# Fitting a helical minibinder to an ACB domain

This site asks a binder to solve two chemical problems at once. Its helices present aliphatic and aromatic side chains that favor burial, yet lysines and an arginine lie among them, and the neighboring loops mix charged, polar and nonpolar groups. A partner has to cover the greasy surfaces while leaving each charge either paired or in contact with water.

The target is an ACB domain-containing protein from Bilateria, possibly represented here by a single domain: MTLTFDEAAEKVRKLKKTPPDEQMLELYSLYKQSTMGDNPNANPPSTLDVKGKQKFNAWKSRKGMSKEDAKKAYIAAAEKAIASIGCNP

The starting binder is a 92-residue helical miniprotein: SEIQEVRKELKSIFLSLLKMQPELKAEFESIIEKLRKAGASEEAIQDAEKLHSIMSSAIENMMEIIMDILDKLGGEEGPEARKAWIENFYKD

A model of the two together, with the target as the first chain:
Amino acid sequence: MTLTFDEAAEKVRKLKKTPPDEQMLELYSLYKQSTMGDNPNANPPSTLDVKGKQKFNAWKSRKGMSKEDAKKAYIAAAEKAIASIGCNP
Amino acid sequence: SEIQEVRKELKSIFLSLLKMQPELKAEFESIIEKLRKAGASEEAIQDAEKLHSIMSSAIENMMEIIMDILDKLGGEEGPEARKAWIENFYKD
């Protein structure tokens, strides 16, 4: 049985190890698309804010994805991370 | 035990570093605004932005190393630090 969106998000907060940057950006972008929809493209971060730019662009790349589809994708990405990394109780 | 005390001390340092990130961002936003109002060169402003970028990256690297040390020492401090880090990562 698959996790709900809220259950997946809670388990991600309890991962035993920090996922690689690409995996964290995938989780972040899908979480933002799920909860806020398309990136409004307002107030983009400075070009020197490397992490902020990566997060902004990753979320922007999800444009057009419905909140429902983003939630399904988030759950799948979270389950993959949980399976490979494990969670704390 | 001494290991238990080290875990608590490292977690305290980690949380201080985590709190420092938004504080540094706010300080450098203020510095850059003042530089622009004073008519500072674009090169000076770019150097200030570069300094902030380097400091922020160094803090992130220090936090990652502390989490790795805590993982090797056991206890609850590593998981707690990682949870705080992940929660902060999801912020805008």
């Amino acid at each position: 049985m698959t996790l709900t969106f809220d259950e997946a998000a809670e388990k991600v907060r309890k991962l035993k190890k920090t996922p690689p940057d690409e995996q964290m950006l995938e989780l972040y972008s899908l979480y933002k698309q799920s909860t806020m929809g398309d990136n409004p493209n307002a107030n983009p971060p400075s070009t020197l804010d490397v992490k902020g730019k990566q997060k902004f662009n990753a979320w922007k790349s999800r444009k057009g994805m419905s909140k429902e589809d983003a939630k399904k994708a988030y759950i799948a990405a979270a389950e993959k991370a949980i399976a490979s990394i494990g969670c704390n109780p | 035990s001494e290991i238990q005390e080290v875990r608590k001390e490292l977690k305290s340092i980690f949380l201080s570093l985590l709190k420092m990130q938004p504080e540094l961002k706010a300080e450098f936003e203020s510095i850059i605004e003042k530089l622009r109002k004073a008519g500072a060169s674009e090169e000076a402003i770019q150097d200030a932005e570069k300094l902030h970028s380097i400091m922020s990256s160094a803090i992130e690297n220090m936090m990652e190393i502390i989490m790795d040390i805590l993982d090797k020492l056991g206890g609850e401090e590593g998981p707690e630090a990682r949870k705080a880090w992940i929660e902060n990562f999801y912020k805008d």

Every structure and binding effect described here is computed rather than measured. Each mutant is made from the current lead, the best design up to that point, and compared with it. All mutations are in the binder.

## Mutant 1

Given Lys25→Arg, Met67→Leu and Asp92→Gln, the mutant is expected to surpass the starting design in binding the target. Lys25, in binder helix 1, has no lasting contact, whereas arginine lies against target Leu48 and forms a salt bridge with target Asp49. Nearby, binder Glu29 and Ile32 also engage that loop, although binder Ser53 loses its hydrogen bond to it.

At the binder's tail, Gln92 trades a salt bridge with target Lys32 for packing against target Lys55, while position 67 grazes target Thr18 either way. The new hold on the loop plausibly explains the gain, but no mutation is isolated. All three carry forward.

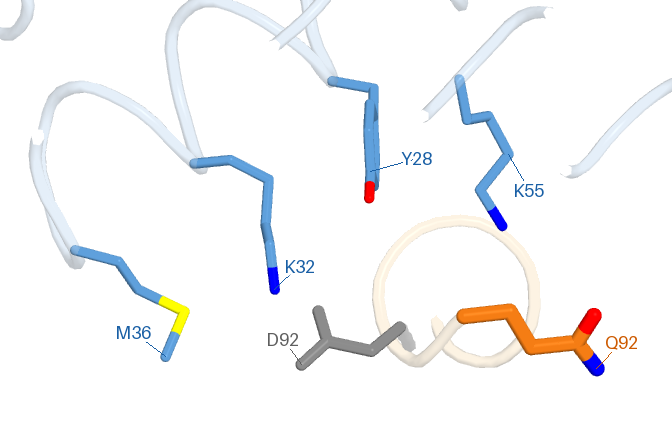
Asp92→Gln beside target Tyr28, Lys32, Met36 and Lys55, with the old side chain gray, the new one orange and target residues blue. Dashes in these pictures mark polar contacts in a single prediction; a bond that most other predictions lack is treated as absent in the text.

## Mutant 2

Swap in Arg25→Met, Ile32→Trp and Gln92→Glu, and the design ends up a much weaker binder in the prediction. Neutral Met25 still touches target Asp49 but cannot pair with its charge. Trp32 keeps contact with target Leu48, while binder positions 25, 29 and 52 all lose it. Glu92 leaves target Lys55 and only brushes target Lys32. A loosened hold on the loop probably contributes.

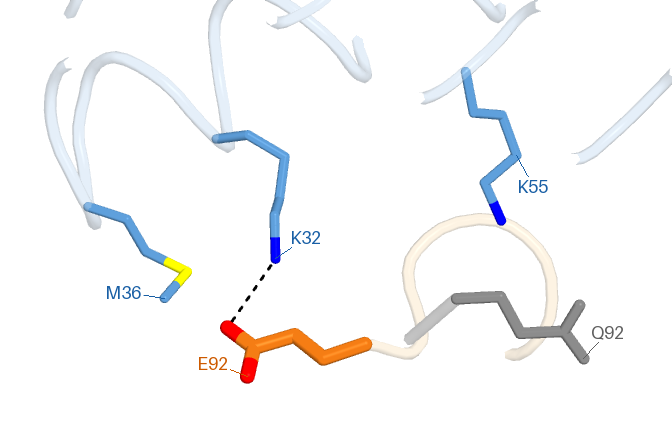
Gln92→Glu, shown with target Lys32, Met36 and Lys55.

## Mutant 3

If Pro79→Tyr and Phe89→Val are applied, predicted binding drops sharply. Both positions lie in binder helix 3, where Pro79 rests on target Asn88 and Phe89 fits against target Met24, Tyr28 and Lys55. The mutant cannot be placed reliably, so its contacts are unknown. Valine is probably too short to replace the ring, but the bulk added at position 79 could also matter.

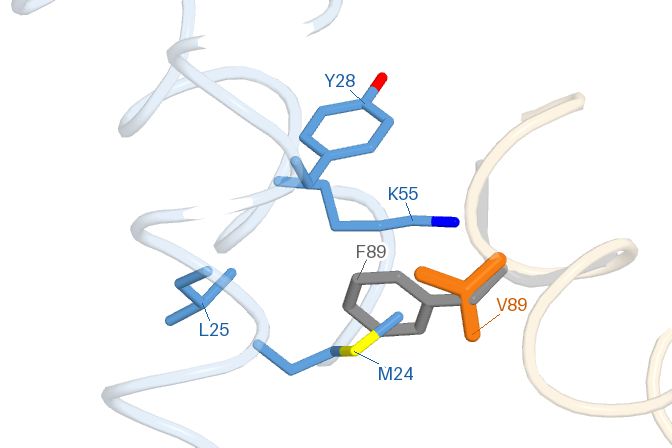
Phe89→Val, shown with target Met24, Leu25, Tyr28 and Lys55.

## Mutant 4

With Val6→Ile and Arg25→Lys in place, the modelled binder underperforms the current lead. Position 6, in helix 1, has no stable target contact in either form. Lys25 preserves the salt bridge to target Asp49 but loses the packing against target Leu48. This suggests that charge alone is insufficient, and that arginine's reach and flat guanidinium group help it serve both partners.

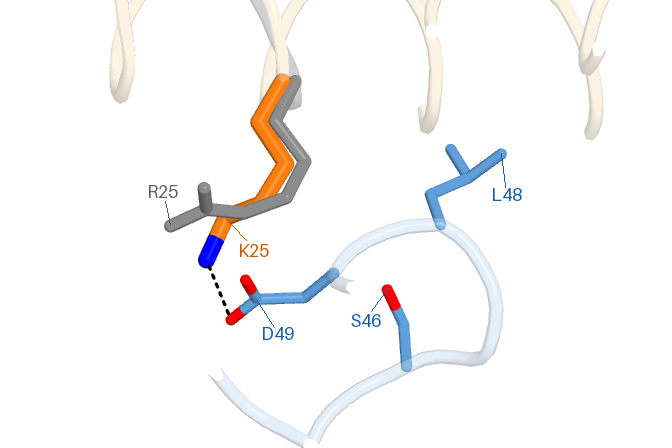
Arg25→Lys, shown with target Ser46, Leu48 and Asp49.

## Mutant 5

Given Arg82→Gln and Tyr90→Met, the mutant is expected to fall far short of the current lead. In the lead's helix 3, Arg82 hydrogen-bonds to target Thr18 and the backbone of target Lys16. Binder Tyr90 packs against target Tyr28 and Tyr31 and hydrogen-bonds to target Tyr74. No dependable complex emerges for the mutant, and this comparison alone cannot separate the two mutations.

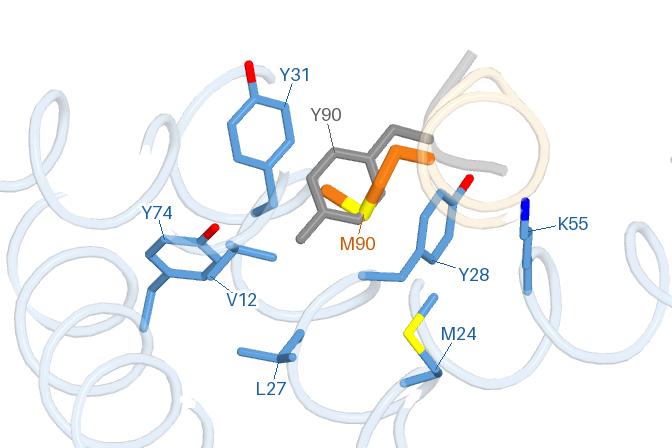
Tyr90→Met among target Val12, Met24, Leu27, Tyr28, Tyr31, Lys55 and Tyr74.

## Mutant 6

Swap in Leu67→Ser and Arg82→Met, and the predicted result is a far weaker binder, with no trustworthy placement. Leu67, in helix 2, only skims target Thr18, so Arg82 has more contacts to lose. Methionine retains a long, flexible side chain but none of arginine's hydrogen-bond donors, making position 82 the likelier cause.

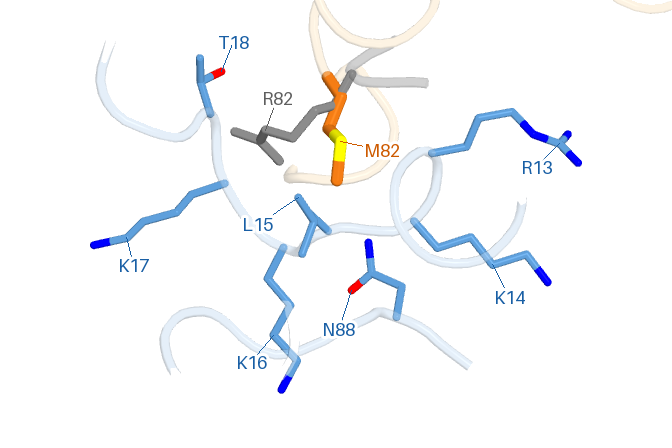
Arg82→Met, shown with target Arg13 through Thr18 and Asn88.

## Mutant 7

If Glu29→Arg and Lys83→Gly are applied, computed binding goes down. Glu29 hydrogen-bonds to target Ser46 and lies against target Leu48. Arginine keeps neither interaction, and binder Arg25 and Ile32 also lose that leucine. In helix 3, Gly83 gives up most of lysine's contact with target Arg13, and glycine generally destabilizes helices. New packing by binder Glu60 and Tyr90 apparently does not compensate.

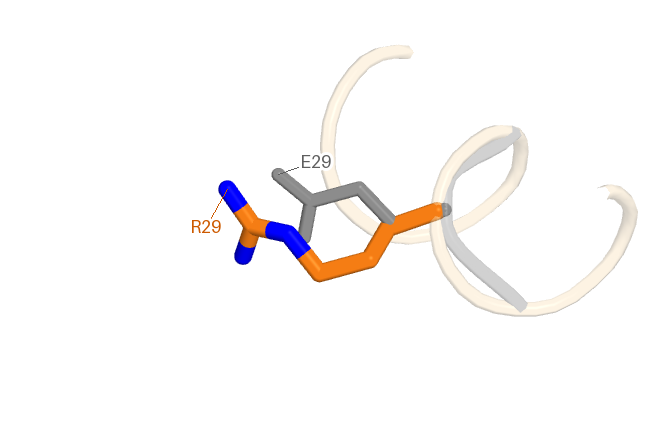
Glu29→Arg, with the old binder laid onto the new pose and no target residue near enough to draw.

## Mutant 8

With Ile32→Trp and Lys83→Asp in place, the binder is predicted to trail the current lead badly. In the lead, Ile32 touches target Leu48 and Lys83 touches target Arg13. Aspartate might seem a natural partner for that arginine, but it is short and a poor helix former, and tryptophan may crowd the loop. The mutant's placement is too uncertain to test either idea.

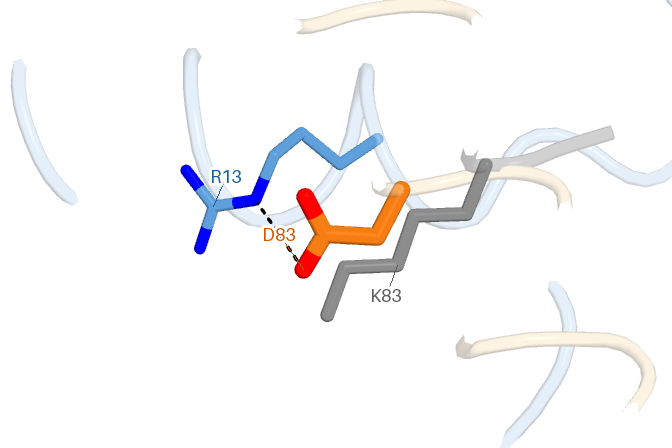
Lys83→Asp, shown with target Arg13.

## Mutant 9

Given His52→Ile, Arg82→Glu and Ile86→Glu, the mutant is expected to bind far less well than the current lead, and it has no reliable pose. His52, in binder helix 2, normally contacts target Leu48. The two glutamates remove Arg82's hydrogen-bond donors and put a charge at the nonpolar position 86. Adding acids opposite a basic part of the target evidently does not guarantee a fit.

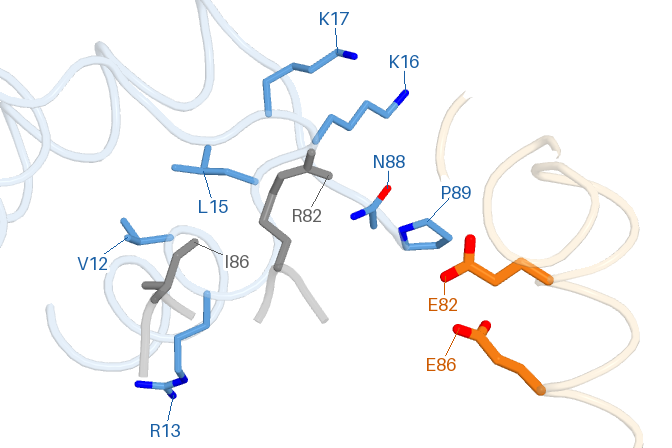
Arg82→Glu and Ile86→Glu, laid onto the earlier design's pose, with target Val12, Arg13, Leu15, Lys16, Lys17, Asn88 and Pro89.

## Mutant 10

Swap in Leu67→Met and Tyr90→Met, and the design ends up a stronger predicted binder. Position 67 regains its starting residue and still only grazes target Thr18. Met90 gives up the hydrogen bond to target Tyr74, keeps target Tyr28 and Tyr31, and adds target Leu27. A flexible thioether may settle among these side chains more easily than a rigid ring.

Both mutations carry forward. Since Met90 is accommodated here, Arg82→Gln becomes the main suspect in mutant 5.

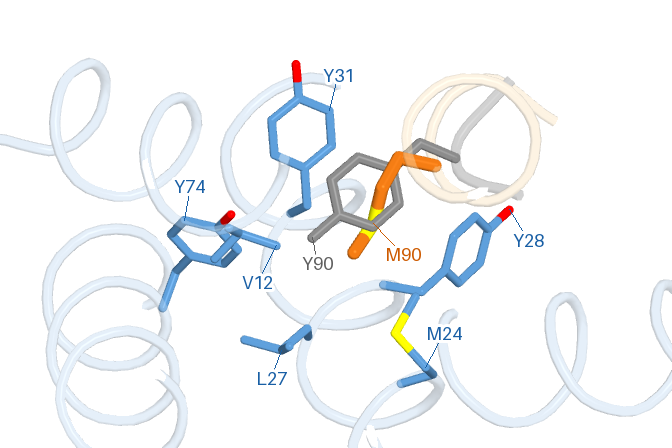
Tyr90→Met among target Val12, Met24, Leu27, Tyr28, Tyr31 and Tyr74.

## Mutant 11

If Trp85→Tyr and Ile86→Trp are applied, predicted binding goes up. In helix 3, Tyr85 maintains the old ring's contacts with target Thr18 and Met24. Ile86 packs only against target Arg13 in the current lead, whereas Trp86 spans target Val12, Arg13, Met24 and Leu27.

The broad indole plausibly covers this nonpolar patch better, though the smaller neighboring ring may help too. The gain comes despite some lost packing elsewhere and the approach of binder Lys83 to the like charge of target Arg13. This mutant becomes the current lead.

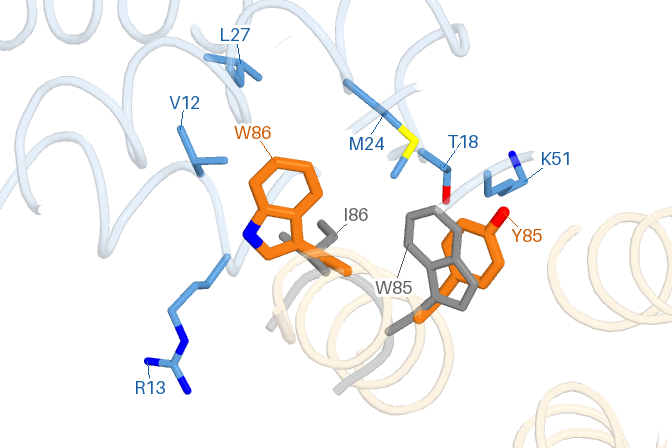
Ile86→Trp and Trp85→Tyr, shown with target Val12, Arg13, Thr18, Met24, Leu27 and Lys51.

## Mutant 12

With Arg25→Met and Lys34→Glu in place, the modelled binder falls behind the current lead. Met25 retains neither the salt bridge to target Asp49 nor the packing against target Leu48. Position 34, also in helix 1, makes no persistent target contact before or after, so the missing arginine is the simpler explanation.

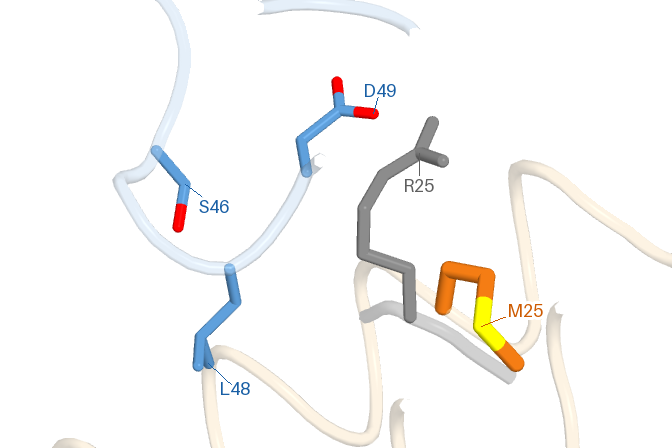
Arg25→Met, shown with target Ser46, Leu48 and Asp49.

## Mutant 13

Given Arg82→Thr and Glu87→Leu, the mutant is expected to fall far below the current lead. Thr82 still touches target Lys17 but loses the hydrogen bonds to target Lys16 and Thr18. Farther along helix 3, Leu87 forfeits a salt bridge with target Arg13. Binder Trp86 also leaves that arginine, picking up target Leu15 and Pro19. The new packing seems a poor exchange for the polar interactions.

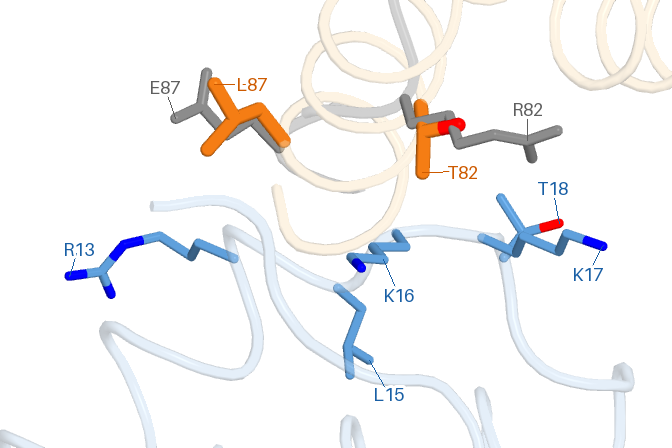
Arg82→Thr and Glu87→Leu, shown with target Arg13, Leu15, Lys16, Lys17 and Thr18.

## Mutant 14

Swap in Asn88→Asp and Phe89→Thr, and the binder ends up with much weaker computed binding and no credible pose. Binder Asn88, in helix 3, scarcely reaches target Lys55, whereas Phe89 lies against target Met24, Leu25, Tyr28 and Lys55. A small polar threonine is unlikely to cover that surface, echoing the valine in mutant 3.

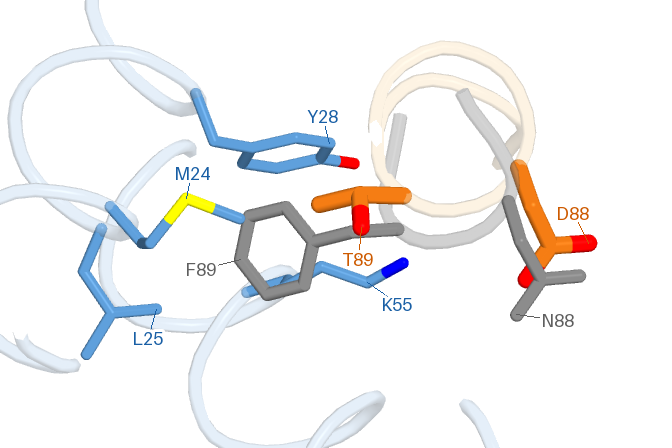
Phe89→Thr and Asn88→Asp, shown with target Met24, Leu25, Tyr28 and Lys55.

## Mutant 15

If Glu60→Asp and Met67→Lys are applied, binding is predicted to fall steeply. In the lead's helix 2, Glu60 rests against target Lys51 and Met67 brushes target Thr18. Aspartate shortens the reach, and lysine adds positive charge near a lysine-bearing target loop. However, the mutant has no reliable placement, and these modest contacts do not explain so large a loss.

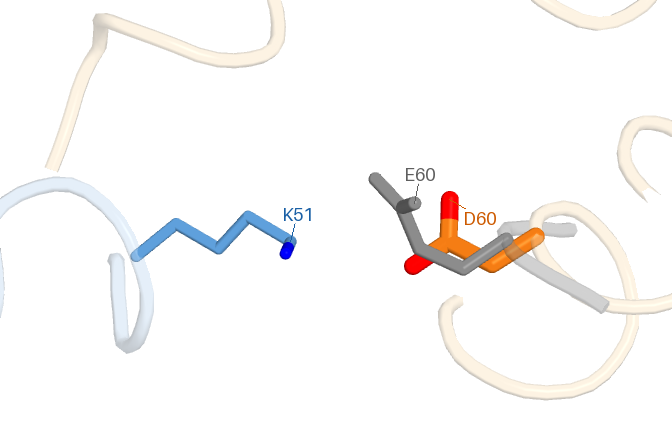
Glu60→Asp, laid onto the earlier design's pose, with target Lys51.

## Mutant 16

With Arg25→Met and Gln92→Asn in place, the binder appears weaker than the current lead in the prediction. Met25 again lets go of target Leu48 and Asp49. Asn92 keeps a backbone hydrogen bond to target Tyr28 and adds another to target Lys32. That extra bond at the tail apparently cannot make up for the arginine.

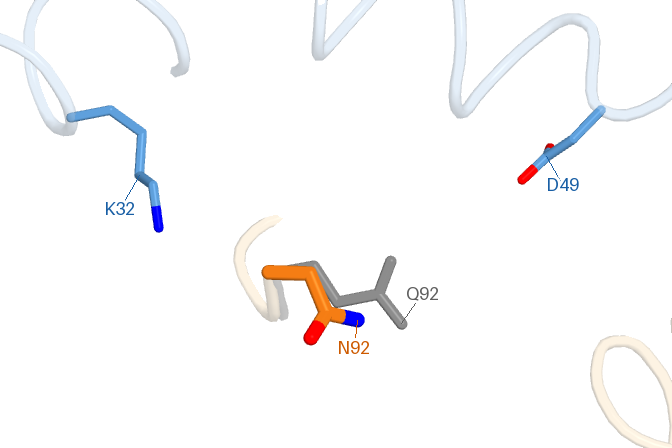
Gln92→Asn, shown with target Lys32 and Asp49.

## Mutant 17

Given Phe28→Met, Glu29→Tyr and Met67→Ser, the mutant is expected to lag far behind the current lead. Binder position 28, in helix 1, only skims target Leu48 in either form. Tyr29 still packs against that leucine but loses the hydrogen bond to target Ser46. Ser67 no longer reaches target Thr18, and binder Arg82 loses its hydrogen bond to the same threonine. Disruption at both target loops may account for the drop.

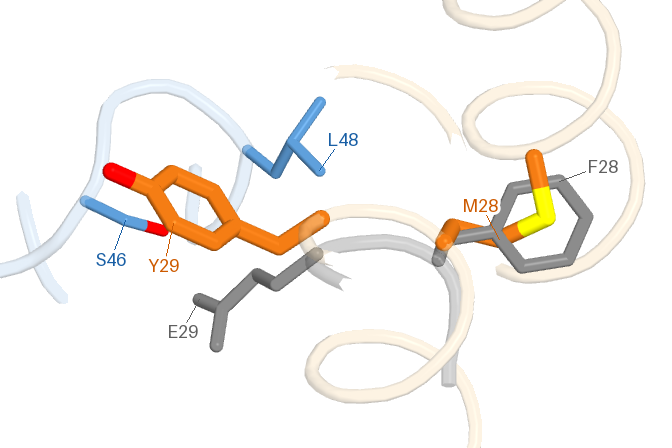
Glu29→Tyr and Phe28→Met, shown with target Ser46 and Leu48.

## Mutant 18

Swap in Arg82→Leu and Phe89→Val, and the predicted binder is far weaker. Leu82 packs against target Leu15, Lys17 and Thr18 without hydrogen bonding, and Val89 retains only target Tyr28. The binder shifts, and its Arg25 disengages from target Leu48 and Asp49. Binder Glu60 and Glu64 form new salt bridges with target Lys55 and Lys51, respectively, but these seem unable to replace the original fit.

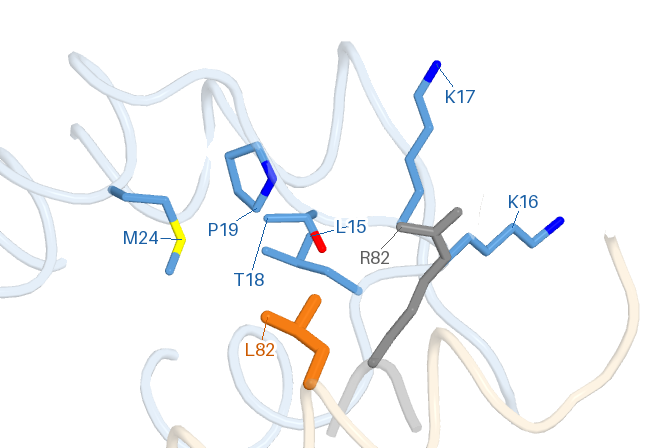
Arg82→Leu, shown with target Leu15 through Pro19 and Met24.

## Mutant 19

If Glu29→Pro, Phe89→Tyr and Met90→Leu are applied, computed binding goes down markedly. Pro29 loses target Ser46 and Leu48, and binder Arg25 and Ile32 also come away from that leucine. Helix 3 changes less: Tyr89 loses only target Leu25, and Leu90 keeps target Tyr28 and Tyr31. Proline lacks a backbone NH and may distort helix 1, though the other mutations cannot be cleared.

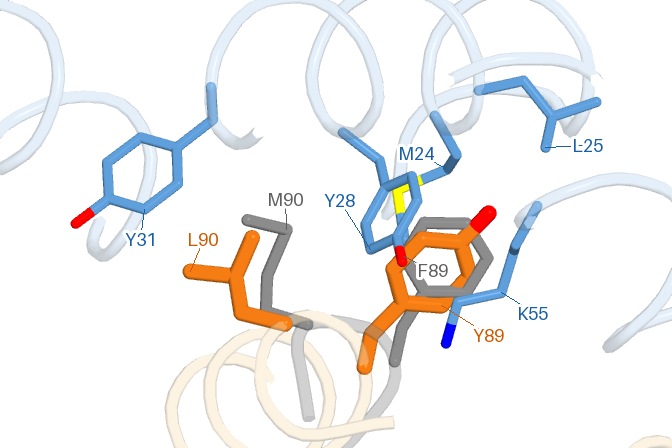
Phe89→Tyr and Met90→Leu, shown with target Met24, Leu25, Tyr28, Tyr31 and Lys55.

## What this target wants from a binder

The best design is mutant 11, predicted to bind far better than the start through a confidently modelled interface. Its net mutations are Lys25→Arg, Trp85→Tyr, Ile86→Trp, Tyr90→Met and Asp92→Gln.

Its sequence is: SEIQEVRKELKSIFLSLLKMQPELRAEFESIIEKLRKAGASEEAIQDAEKLHSIMSSAIENMMEIIMDILDKLGGEEGPEARKAYWENFMKQ

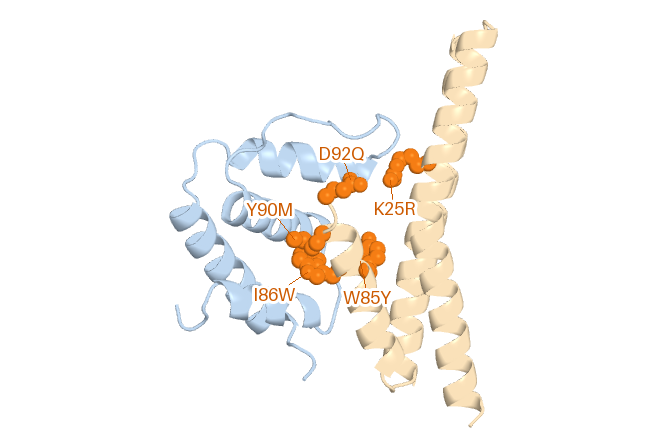
The final complex, with the target pale blue, the binder pale orange and side chains that differ from the start as orange spheres.

The predictions favor large, mostly nonpolar side chains along binder helix 3. Tyr85 covers target Thr18 and Met24, while Trp86 spans the patch around target Val12 and Leu27. Phe89 meets target Met24, Leu25 and Tyr28, and flexible Met90 lies against target Tyr28 and Tyr31.

Around this core, they favor specific polar partners for the target's loops. Binder Arg82 hydrogen-bonds to the target's Lys16 backbone and Thr18, and appears preferred despite the nearby positive charge of target Lys17. Binder Arg25 pairs with target Asp49 and binder Glu29 with target Ser46, and both join binder Ile32, Glu49 and His52 around target Leu48. Binder Asp71 and Glu87 supply countercharges for target Lys17 and Arg13.

The predictions argue against replacing binder Arg25, Glu29 or Arg82, shrinking Phe89, or enlarging Ile32 to tryptophan. Each of these preferences is inferred from mutants carrying several changes, so those that recur most, at Arg25, Arg82 and Phe89, deserve the most weight.